The target is a CHC2-type zinc finger domain-containing protein from Pseudomonadota: MARIPDDELNRLKSEISVQRLAEAAGIELKRHGADLIGLCPFHDDHEPSLVISPKKNLWHCLGACQTGGSVIDWVMKREGISFRHAVERLRTDVSSLSR

The starting binder is a 122-residue nanobody: QVQLVESGGGLVQAGGSLRLSCAASGLTFSDYALGWFRQAPGKEREFVAAISTNGITNYADSVKGRFTISRDNSKNTQYLQMNSLKPEDTAVYYCAAKEFTGASISSYREYWGQGTQVTVSS

In silico complex, binder last:
Amino acid sequence: MARIPDDELNRLKSEISVQRLAEAAGIELKRHGADLIGLCPFHDDHEPSLVISPKKNLWHCLGACQTGGSVIDWVMKREGISFRHAVERLRTDVSSLSR
Amino acid sequence: QVQLVESGGGLVQAGGSLRLSCAASGLTFSDYALGWFRQAPGKEREFVAAISTNGITNYADSVKGRFTISRDNSKNTQYLQMNSLKPEDTAVYYCAAKEFTGASISSYREYWGQGTQVTVSS
């Protein structure tokens, strides 16, 4: 199977919103300065530890799981799937997840 | 070459306070989420506190209200103020810096200090 071109990866990471992915997962987000915060879906969270930077289109958990990254990393962790499968998932859902 | 160096550990009576510092060379802390972790003998390393690039903080339940993480980007340093210390806080404390880059396969870089011992006597 052919390697995924870097410019396609960069396009997915710039065009697909982490904020919209989190909202689609049912996460309530509140503004905190330039960032958004909510409950992290990847560990038991008693208070908000998920931080989303809309400007950078990146997310990270400040809590127990300490993970983060791009929209690709979100899909990988959310679905428990490989990098390649996450990219393919995002290709098919681009229009509904666009920033 | 990246180095994180913790300082400020030591022996303190229960109820006392300590302030840990972590200074970095070879990287610019302002680009990193920063954190503190601790490990007591025979136990796994556990999360203590974290602070985002923009100042959002999070704490483990066991330290909430007693510990405060902060950063001073101009000094390339982060701090952990530890108040109302308990014997259960005895551990080696590690500072950490984590940058989420969104690179193709790897989504972050992380660096760790060597640790500083905190001992709280009853």

The site centres on the target's His60 and the following loop, which carries Leu62, Gly63, Gln66, Thr67 and Gly68. The binder's CDR2 loop gathers around target Leu62 and reaches strand residues His32, Asp35, Ile37 and Val51. Its CDR3 loop covers target His60, Thr67 and Gly68 and extends to Lys13 and Asp73, both on helices. Numbering is sequential along each chain and follows no antibody scheme.

All structures and binding effects here are computed predictions, not laboratory measurements. Each step mutates the parent, meaning the best design so far, and is compared with it.

## Step 1: Asn58→Gly

Asn58, in CDR2, rests against target Leu62. If Asn58→Gly is applied, predicted binding drops sharply, so the parent stays. No reliable bound structure emerges. Glycine removes the side chain and loosens the backbone, either of which might matter in this parent.

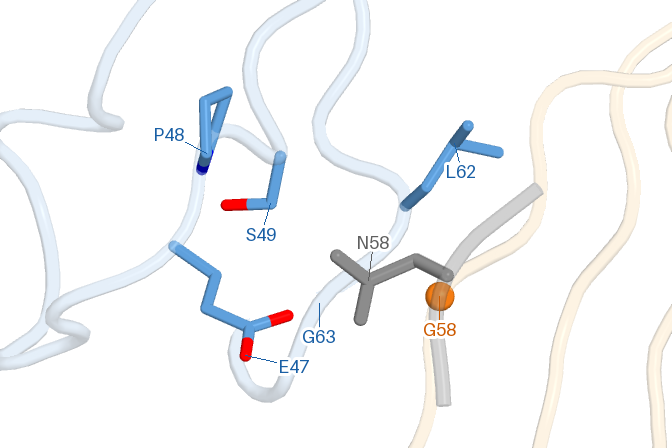
Asn58→Gly, with the old side chain in gray, the new residue in orange, and target residues including Glu47 and Leu62 in blue. Each close-up shows one of several predicted models, with close polar atoms joined by dashes; the text goes by what most predictions agree on, which may be fewer bonds.

## Step 2: Ser107→Tyr

Ser107, in CDR3, hydrogen-bonds to target Asp73. If the binder undergoes Ser107→Tyr, the complex is expected to form less readily, and the mutation is dropped. The variant cannot be placed with confidence; perhaps a rigid aromatic ring is hard to accommodate here.

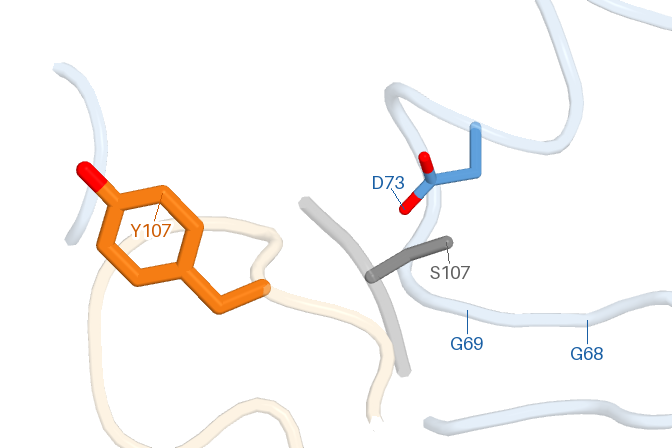
Ser107→Tyr laid onto the parent's pose, near target Gly68, Gly69 and Asp73.

## Step 3: Ala50→Asp

Ala50, in CDR2, sets its methyl group against target Leu62. With Ala50→Asp in place, the modelled binder falls far below the parent and is discarded. Its bound position is uncertain, but burying a charge against leucine would probably be costly.

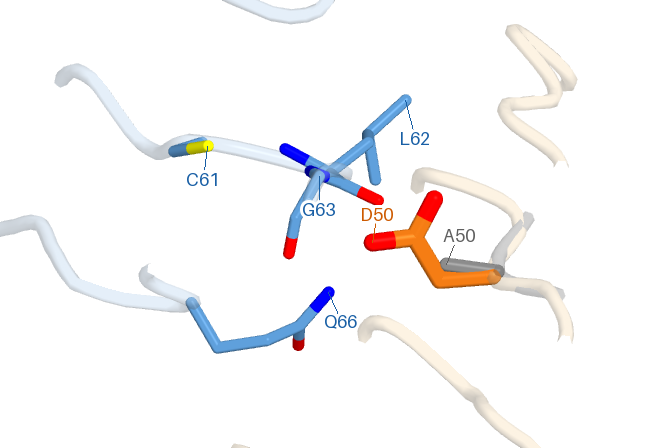
Ala50→Asp laid onto the parent's pose, near target Leu62, Gly63 and Gln66.

## Step 4: Ala103→Gln

Ala103, in CDR3, only grazes target Lys13. With Ala103→Gln, the binder is predicted to hold about as tightly, so the parent stays. Glutamine also just brushes that lysine. Binder Ile105 gains contact with target Phe83, without evident benefit.

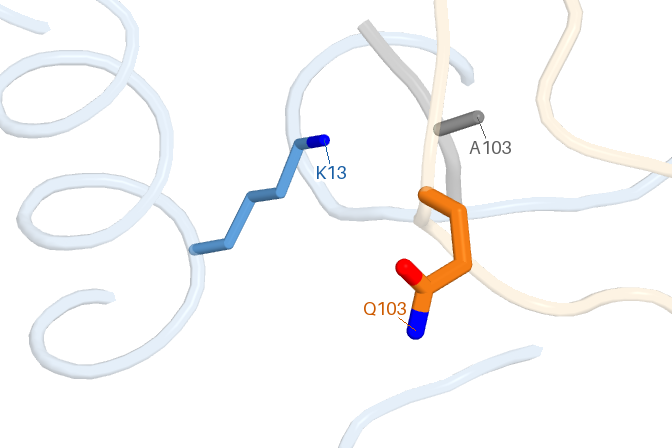
Ala103→Gln beside target Lys13.

## Step 5: Ser107→Arg

Arginine replaces the CDR3 serine that bonds to target Asp73. The prediction: likely on par with the parent, which is retained. Arg107 finds no lasting partner, while binder Lys98 adds packing against target Gln66. The serine's hydrogen bond seems dispensable, so its loss alone is unlikely to explain the tyrosine result.

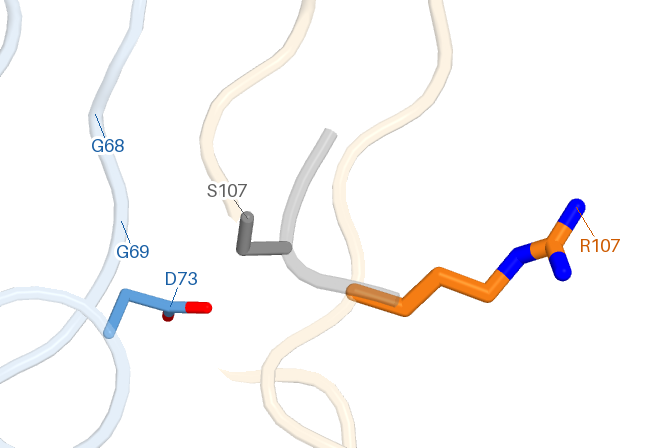
Ser107→Arg near target Gly68, Gly69 and Asp73.

## Step 6: Tyr59→Glu and Phe100→Arg

Tyr59, in CDR2, has no stable target contact, whereas Phe100, in CDR3, lies across target His60, Thr67 and Gly68. If both mutations are applied, computed binding falls steeply, and neither is kept. There is no dependable structure to inspect. Trading a flat ring for a flexible cation is a plausible cause, though Glu59 may contribute.

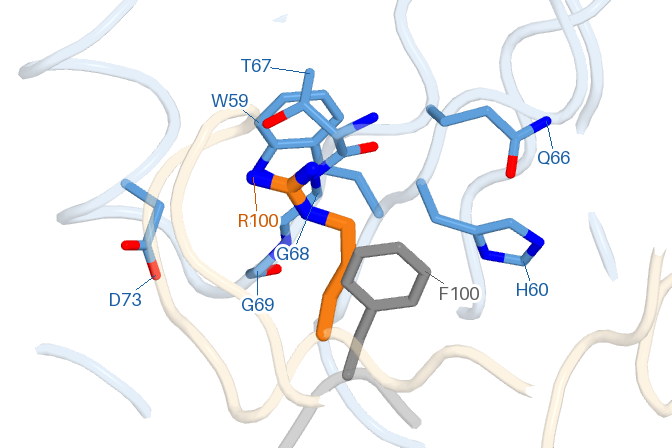
Phe100→Arg laid onto the parent's pose, near target His60, Thr67 and Gly68.

## Step 7: Tyr59→Lys

Binder Tyr59, which lacks a steady partner, now changes alone. If it becomes lysine, the complex is expected to form about as readily, so the parent stays. Lys59 is equally unengaged, suggesting a position outside the working interface. Binder Ile105 again meets target Phe83.

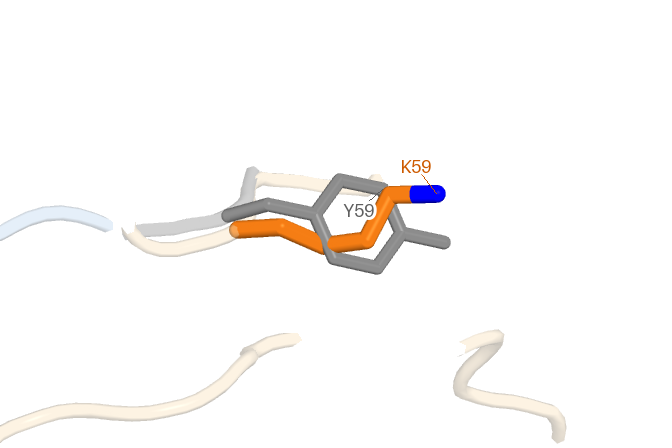
Tyr59→Lys, with no target residue close enough to draw.

## Step 8: Ala33→Gly and Ser52→Glu

Ala33, in CDR1, just reaches target His60, and Ser52, in CDR2, sits against target Leu62. With both mutations in place, the binder is predicted to underperform the parent badly and is set aside. No trustworthy pose results. Glutamate beside the leucine may repeat the difficulty of Asp50, but the glycine's effect cannot be separated out.

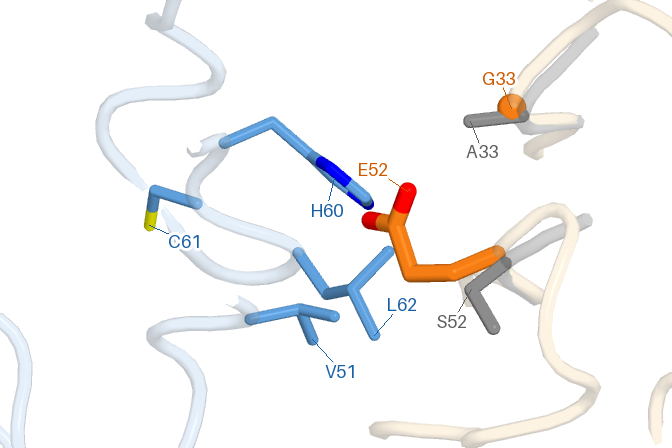
Ser52→Glu and Ala33→Gly laid onto the parent's pose, near target Val51, His60 and Leu62.

## Step 9: Lys98→Ile

Lys98, in CDR3, donates a hydrogen bond to the backbone of target Gln66. With Lys98→Ile, the modelled binder appears to bind far less tightly, so lysine stays. The bound arrangement is unresolved. Isoleucine's side chain cannot make that bond, and its branched shape may also disturb the base of the loop.

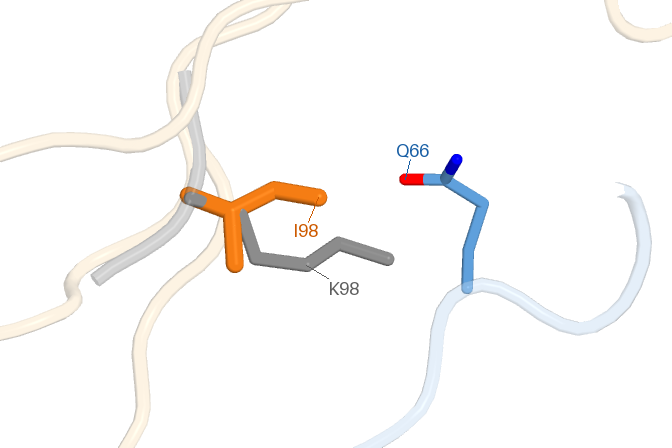
Lys98→Ile laid onto the parent's pose, beside target Gln66.

## Step 10: Ala33→Ile

Isoleucine replaces the CDR1 alanine that skims target His60. The prediction: likely a better binder, and it becomes the parent. Ile33 packs against the histidine, suggesting that a larger hydrophobic group fills space alanine leaves open. Binder Ile105 also contacts target Phe83, but that brings no clear gain in steps 4 and 7, so the histidine contact is the likelier reason.

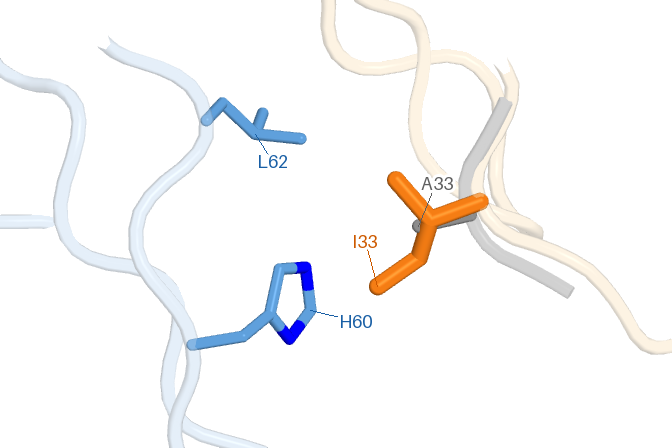
Ala33→Ile beside target His60 and Leu62.

## Step 11: Asn58→Gly and Ile105→Pro

In this parent, Asn58 packs against target Leu62 and hydrogen-bonds to its backbone, while Ile105, in CDR3, rests on target Phe83. If both mutations are applied, predicted binding rises greatly, and the pair is carried forward.

Gly58 scarcely reaches the leucine, and Pro105 keeps the phenylalanine contact. Binder Tyr108 now lies against target Gly69 and hydrogen-bonds to target Asp73, while binder Lys64 adds packing against target Glu47. Proline may hold CDR3 in a useful shape. Because Asn58→Gly alone fares badly in step 1, its effect seems to depend on context, and neither mutation can take sole credit.

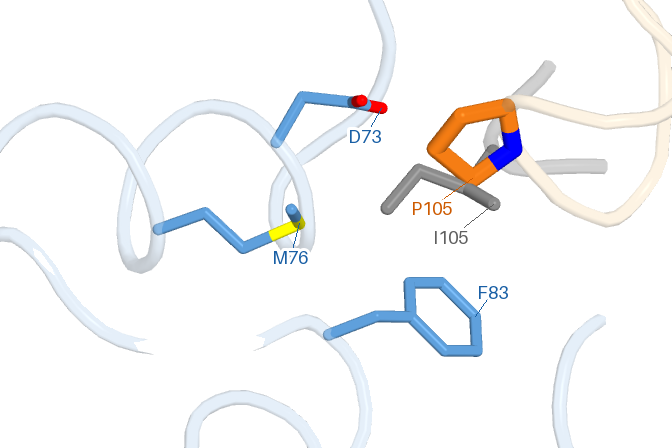
Ile105→Pro near target Asp73, Met76 and Phe83.

## Step 12: Ile33→Thr and Phe100→Trp

Binder Ile33 and Phe100 share target His60, and Phe100 also covers target Thr67 through Gly69. If the binder undergoes both mutations, the complex is expected to form less readily, so neither is kept.

Thr33 hydrogen-bonds to the histidine, and Trp100 exchanges target Gly69 for Gln66. Binder Ser104 and Ser107 gain hydrogen bonds, but Ala103 loses its backbone bond to target Lys13, Pro105 leaves target Phe83, and Tyr108 leaves target Gly69. The new polar contacts apparently do not repay these losses.

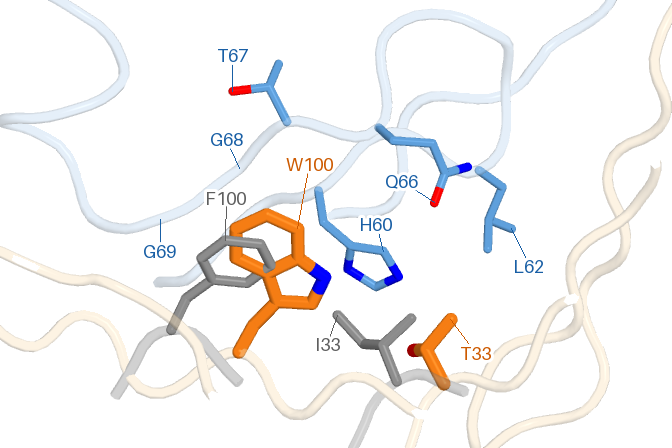
Phe100→Trp and Ile33→Thr near target His60 and Gln66 through Gly69.

## Step 13: Tyr59→Gln

Binder Tyr59 now lightly touches target Leu62. With Tyr59→Gln in place, the modelled binder roughly matches the parent, which stays. Glutamine makes the same marginal contact, again suggesting that this side chain matters little.

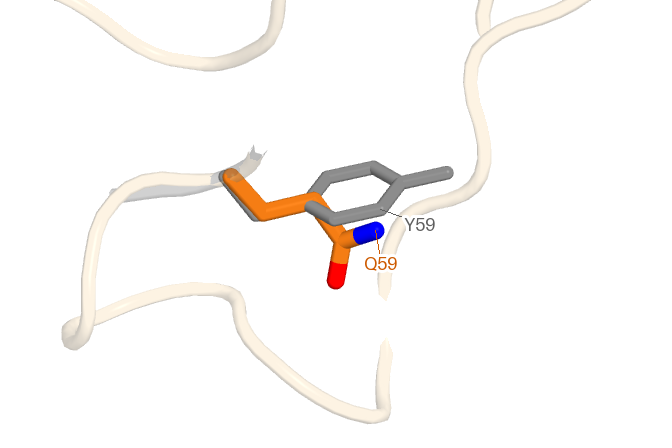
Tyr59→Gln, with no target residue near enough to show.

## Step 14: Gly58→Ile

Binder Gly58 makes only glancing contact with target Leu62. With Gly58→Ile, the binder is predicted to bind much less tightly, so glycine stays. Ile58 packs against target Glu47, Ser49 and Leu62, yet binder Phe100, Ala103 and Pro105 lose their respective links to target Gly69, Lys13 and Phe83. Bulk here may reseat the binder at CDR3's expense: a locally richer interface can be poorer overall.

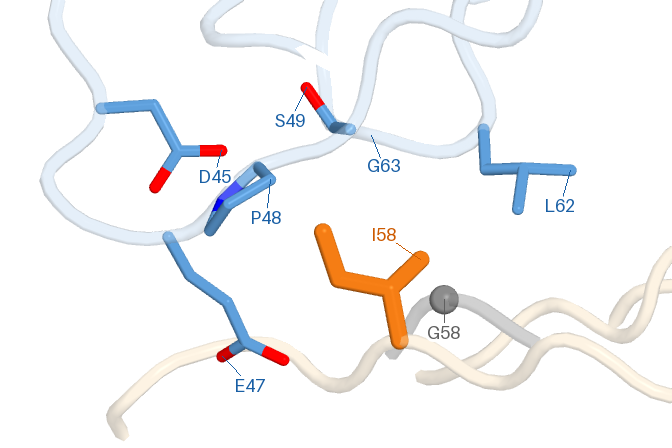
Gly58→Ile near target Glu47, Ser49 and Leu62.

## Step 15: Gly58→Pro and Ala103→Ser

Binder Gly58 grazes target Leu62, while Ala103 touches target Asp6 and bonds through its backbone to target Lys13. The prediction for this pair: likely a far poorer binder, so it is dropped.

Pro58 presses on the leucine, Ser103 hardly reaches the lysine, and the pose shifts. Binder Ile33, Ser104 and Ser107 gain contacts, but Phe100 and Tyr108 leave target Gly69, and Tyr108 loses its bond to target Asp73. Either mutation could drive this apparently costly rearrangement.

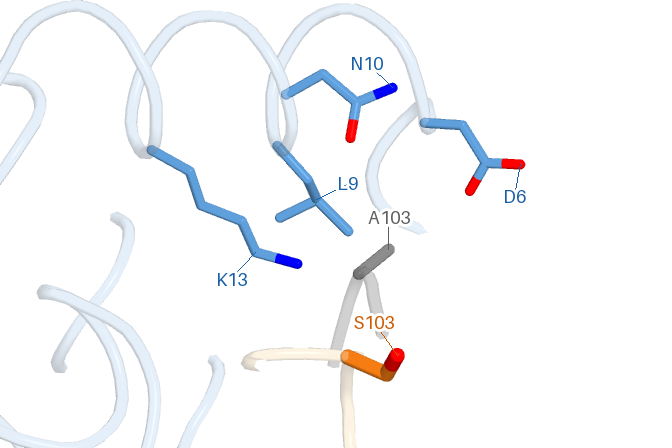
Ala103→Ser near target Asp6, Leu9, Asn10 and Lys13.

## Step 16: Ile56→Trp and Tyr108→Asn

Ile56, in CDR2, nestles among target His32, Asp35, Ile37, Val51 and Leu62. Tyr108, in CDR3, engages target Gly69 and Asp73. If both mutations are applied, computed binding drops heavily, and the parent stays.

Trp56 keeps most of those neighbours, loses target Asp35, and adds packing and a backbone hydrogen bond at target Pro48. Asn108 merely brushes target Gly68. Asparagine is probably too short to replace tyrosine, although the bulky tryptophan may share the blame.

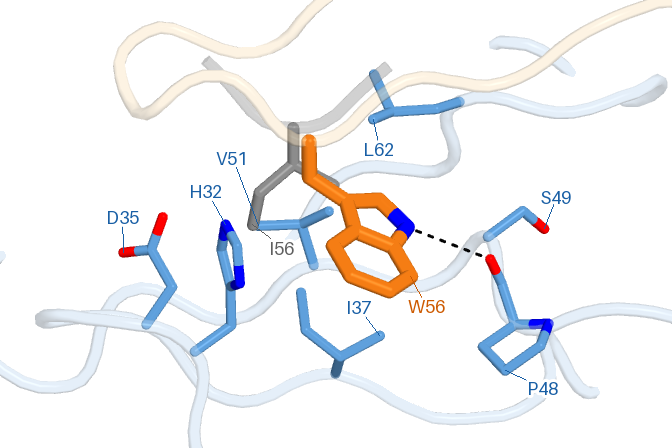
Ile56→Trp among target His32, Ile37, Pro48, Val51 and Leu62.

## Step 17: Ser104→Asp and Tyr108→Trp

In CDR3, Ser104 lies against target Phe83, and Tyr108 covers target Gly69 while bonding to target Asp73. If the binder undergoes both mutations, the complex is expected to form far less readily, so both are discarded.

Asp104 only skims target Lys13. Trp108 lies on target Gly68 and Gly69 without the aspartate bond. Binder Phe100 also leaves target Gly69, and Gly102 loses its bond to target Lys13. Both the missing tyrosine hydroxyl and a charge introduced beside an aromatic ring could contribute.

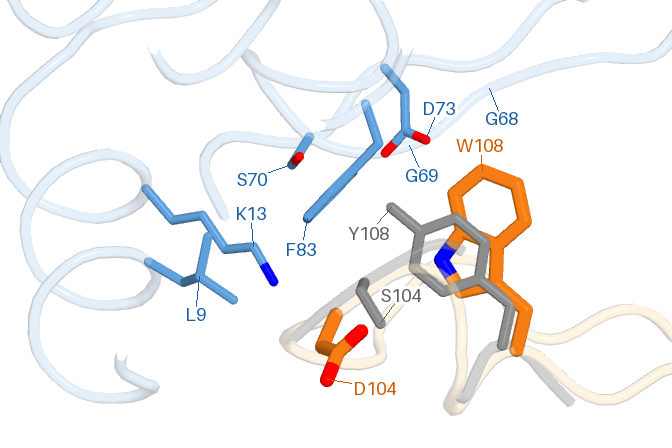
Tyr108→Trp and Ser104→Asp near target Lys13, Gly69, Asp73 and Phe83.

## Step 18: Phe100→Trp and Pro105→Ala

Binder Phe100 spans target His60 and Thr67 through Gly69, and Pro105 rests on target Phe83. With both mutations in place, the modelled binder falls far short of the parent, which is retained.

Both new residues keep those contacts, and Trp100 adds a hydrogen bond to the backbone of target Gly68. However, binder Ser104 leaves target Phe83, and Tyr108 loses its packing on target Gly69 and its bond to target Asp73. A larger ring, a looser backbone or both may unsettle CDR3.

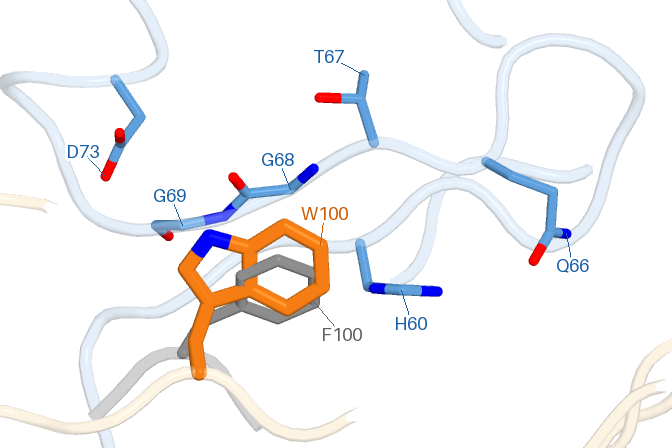
Phe100→Trp near target His60, Thr67, Gly68 and Gly69.

## The resulting design

The best design comes from step 11 and carries Ala33→Ile, Asn58→Gly and Ile105→Pro: QVQLVESGGGLVQAGGSLRLSCAASGLTFSDYILGWFRQAPGKEREFVAAISTNGITGYADSVKGRFTISRDNSKNTQYLQMNSLKPEDTAVYYCAAKEFTGASPSSYREYWGQGTQVTVSS

It is predicted to bind far better than the starting nanobody, with moderate confidence in the modelled interface.

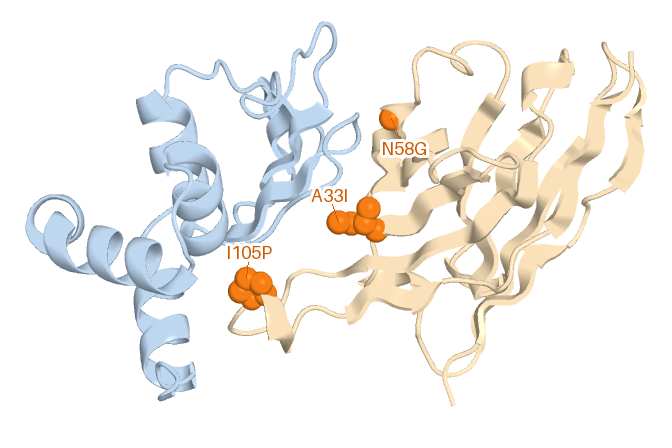
The whole final complex, with the target in pale blue, the binder in pale orange, and side chains that differ from the start as orange spheres.

The predictions favor compact, uncharged binder residues around target Leu62: Ala50 and Ser52, with hydrophobic Ile56 reaching the neighbouring strands. Target His60 is best served by nonpolar packing from Ile33 and Phe100, whose ring also covers the target's glycine-rich loop. Binder Phe37 and Phe47 against target Gln66, Asn54 bonded to target Asp35, and Lys64 paired with target Glu47 add support, though no step tests them.

In CDR3, the favored arrangement offers the backbone of Gly102 and Ala103 to target Lys13, and sets Ser104 and Pro105 against target Phe83. Binder Tyr108 supplies both packing for target Gly69 and a hydrogen bond for target Asp73. Back in CDR2, Gly58 is favored only in the design that also carries Ile33 and Pro105, while position 59 tolerates lysine or glutamine.

The predictions argue against acidic residues beside target Leu62, isoleucine at binder positions 58 or 98, and tyrosine at 107. Every variant replacing Phe100 or Tyr108 also fares worse, though always with a second mutation. Above all, they disfavor a new local contact that comes at the cost of CDR3's hold on target Lys13, Gly69, Asp73 and Phe83.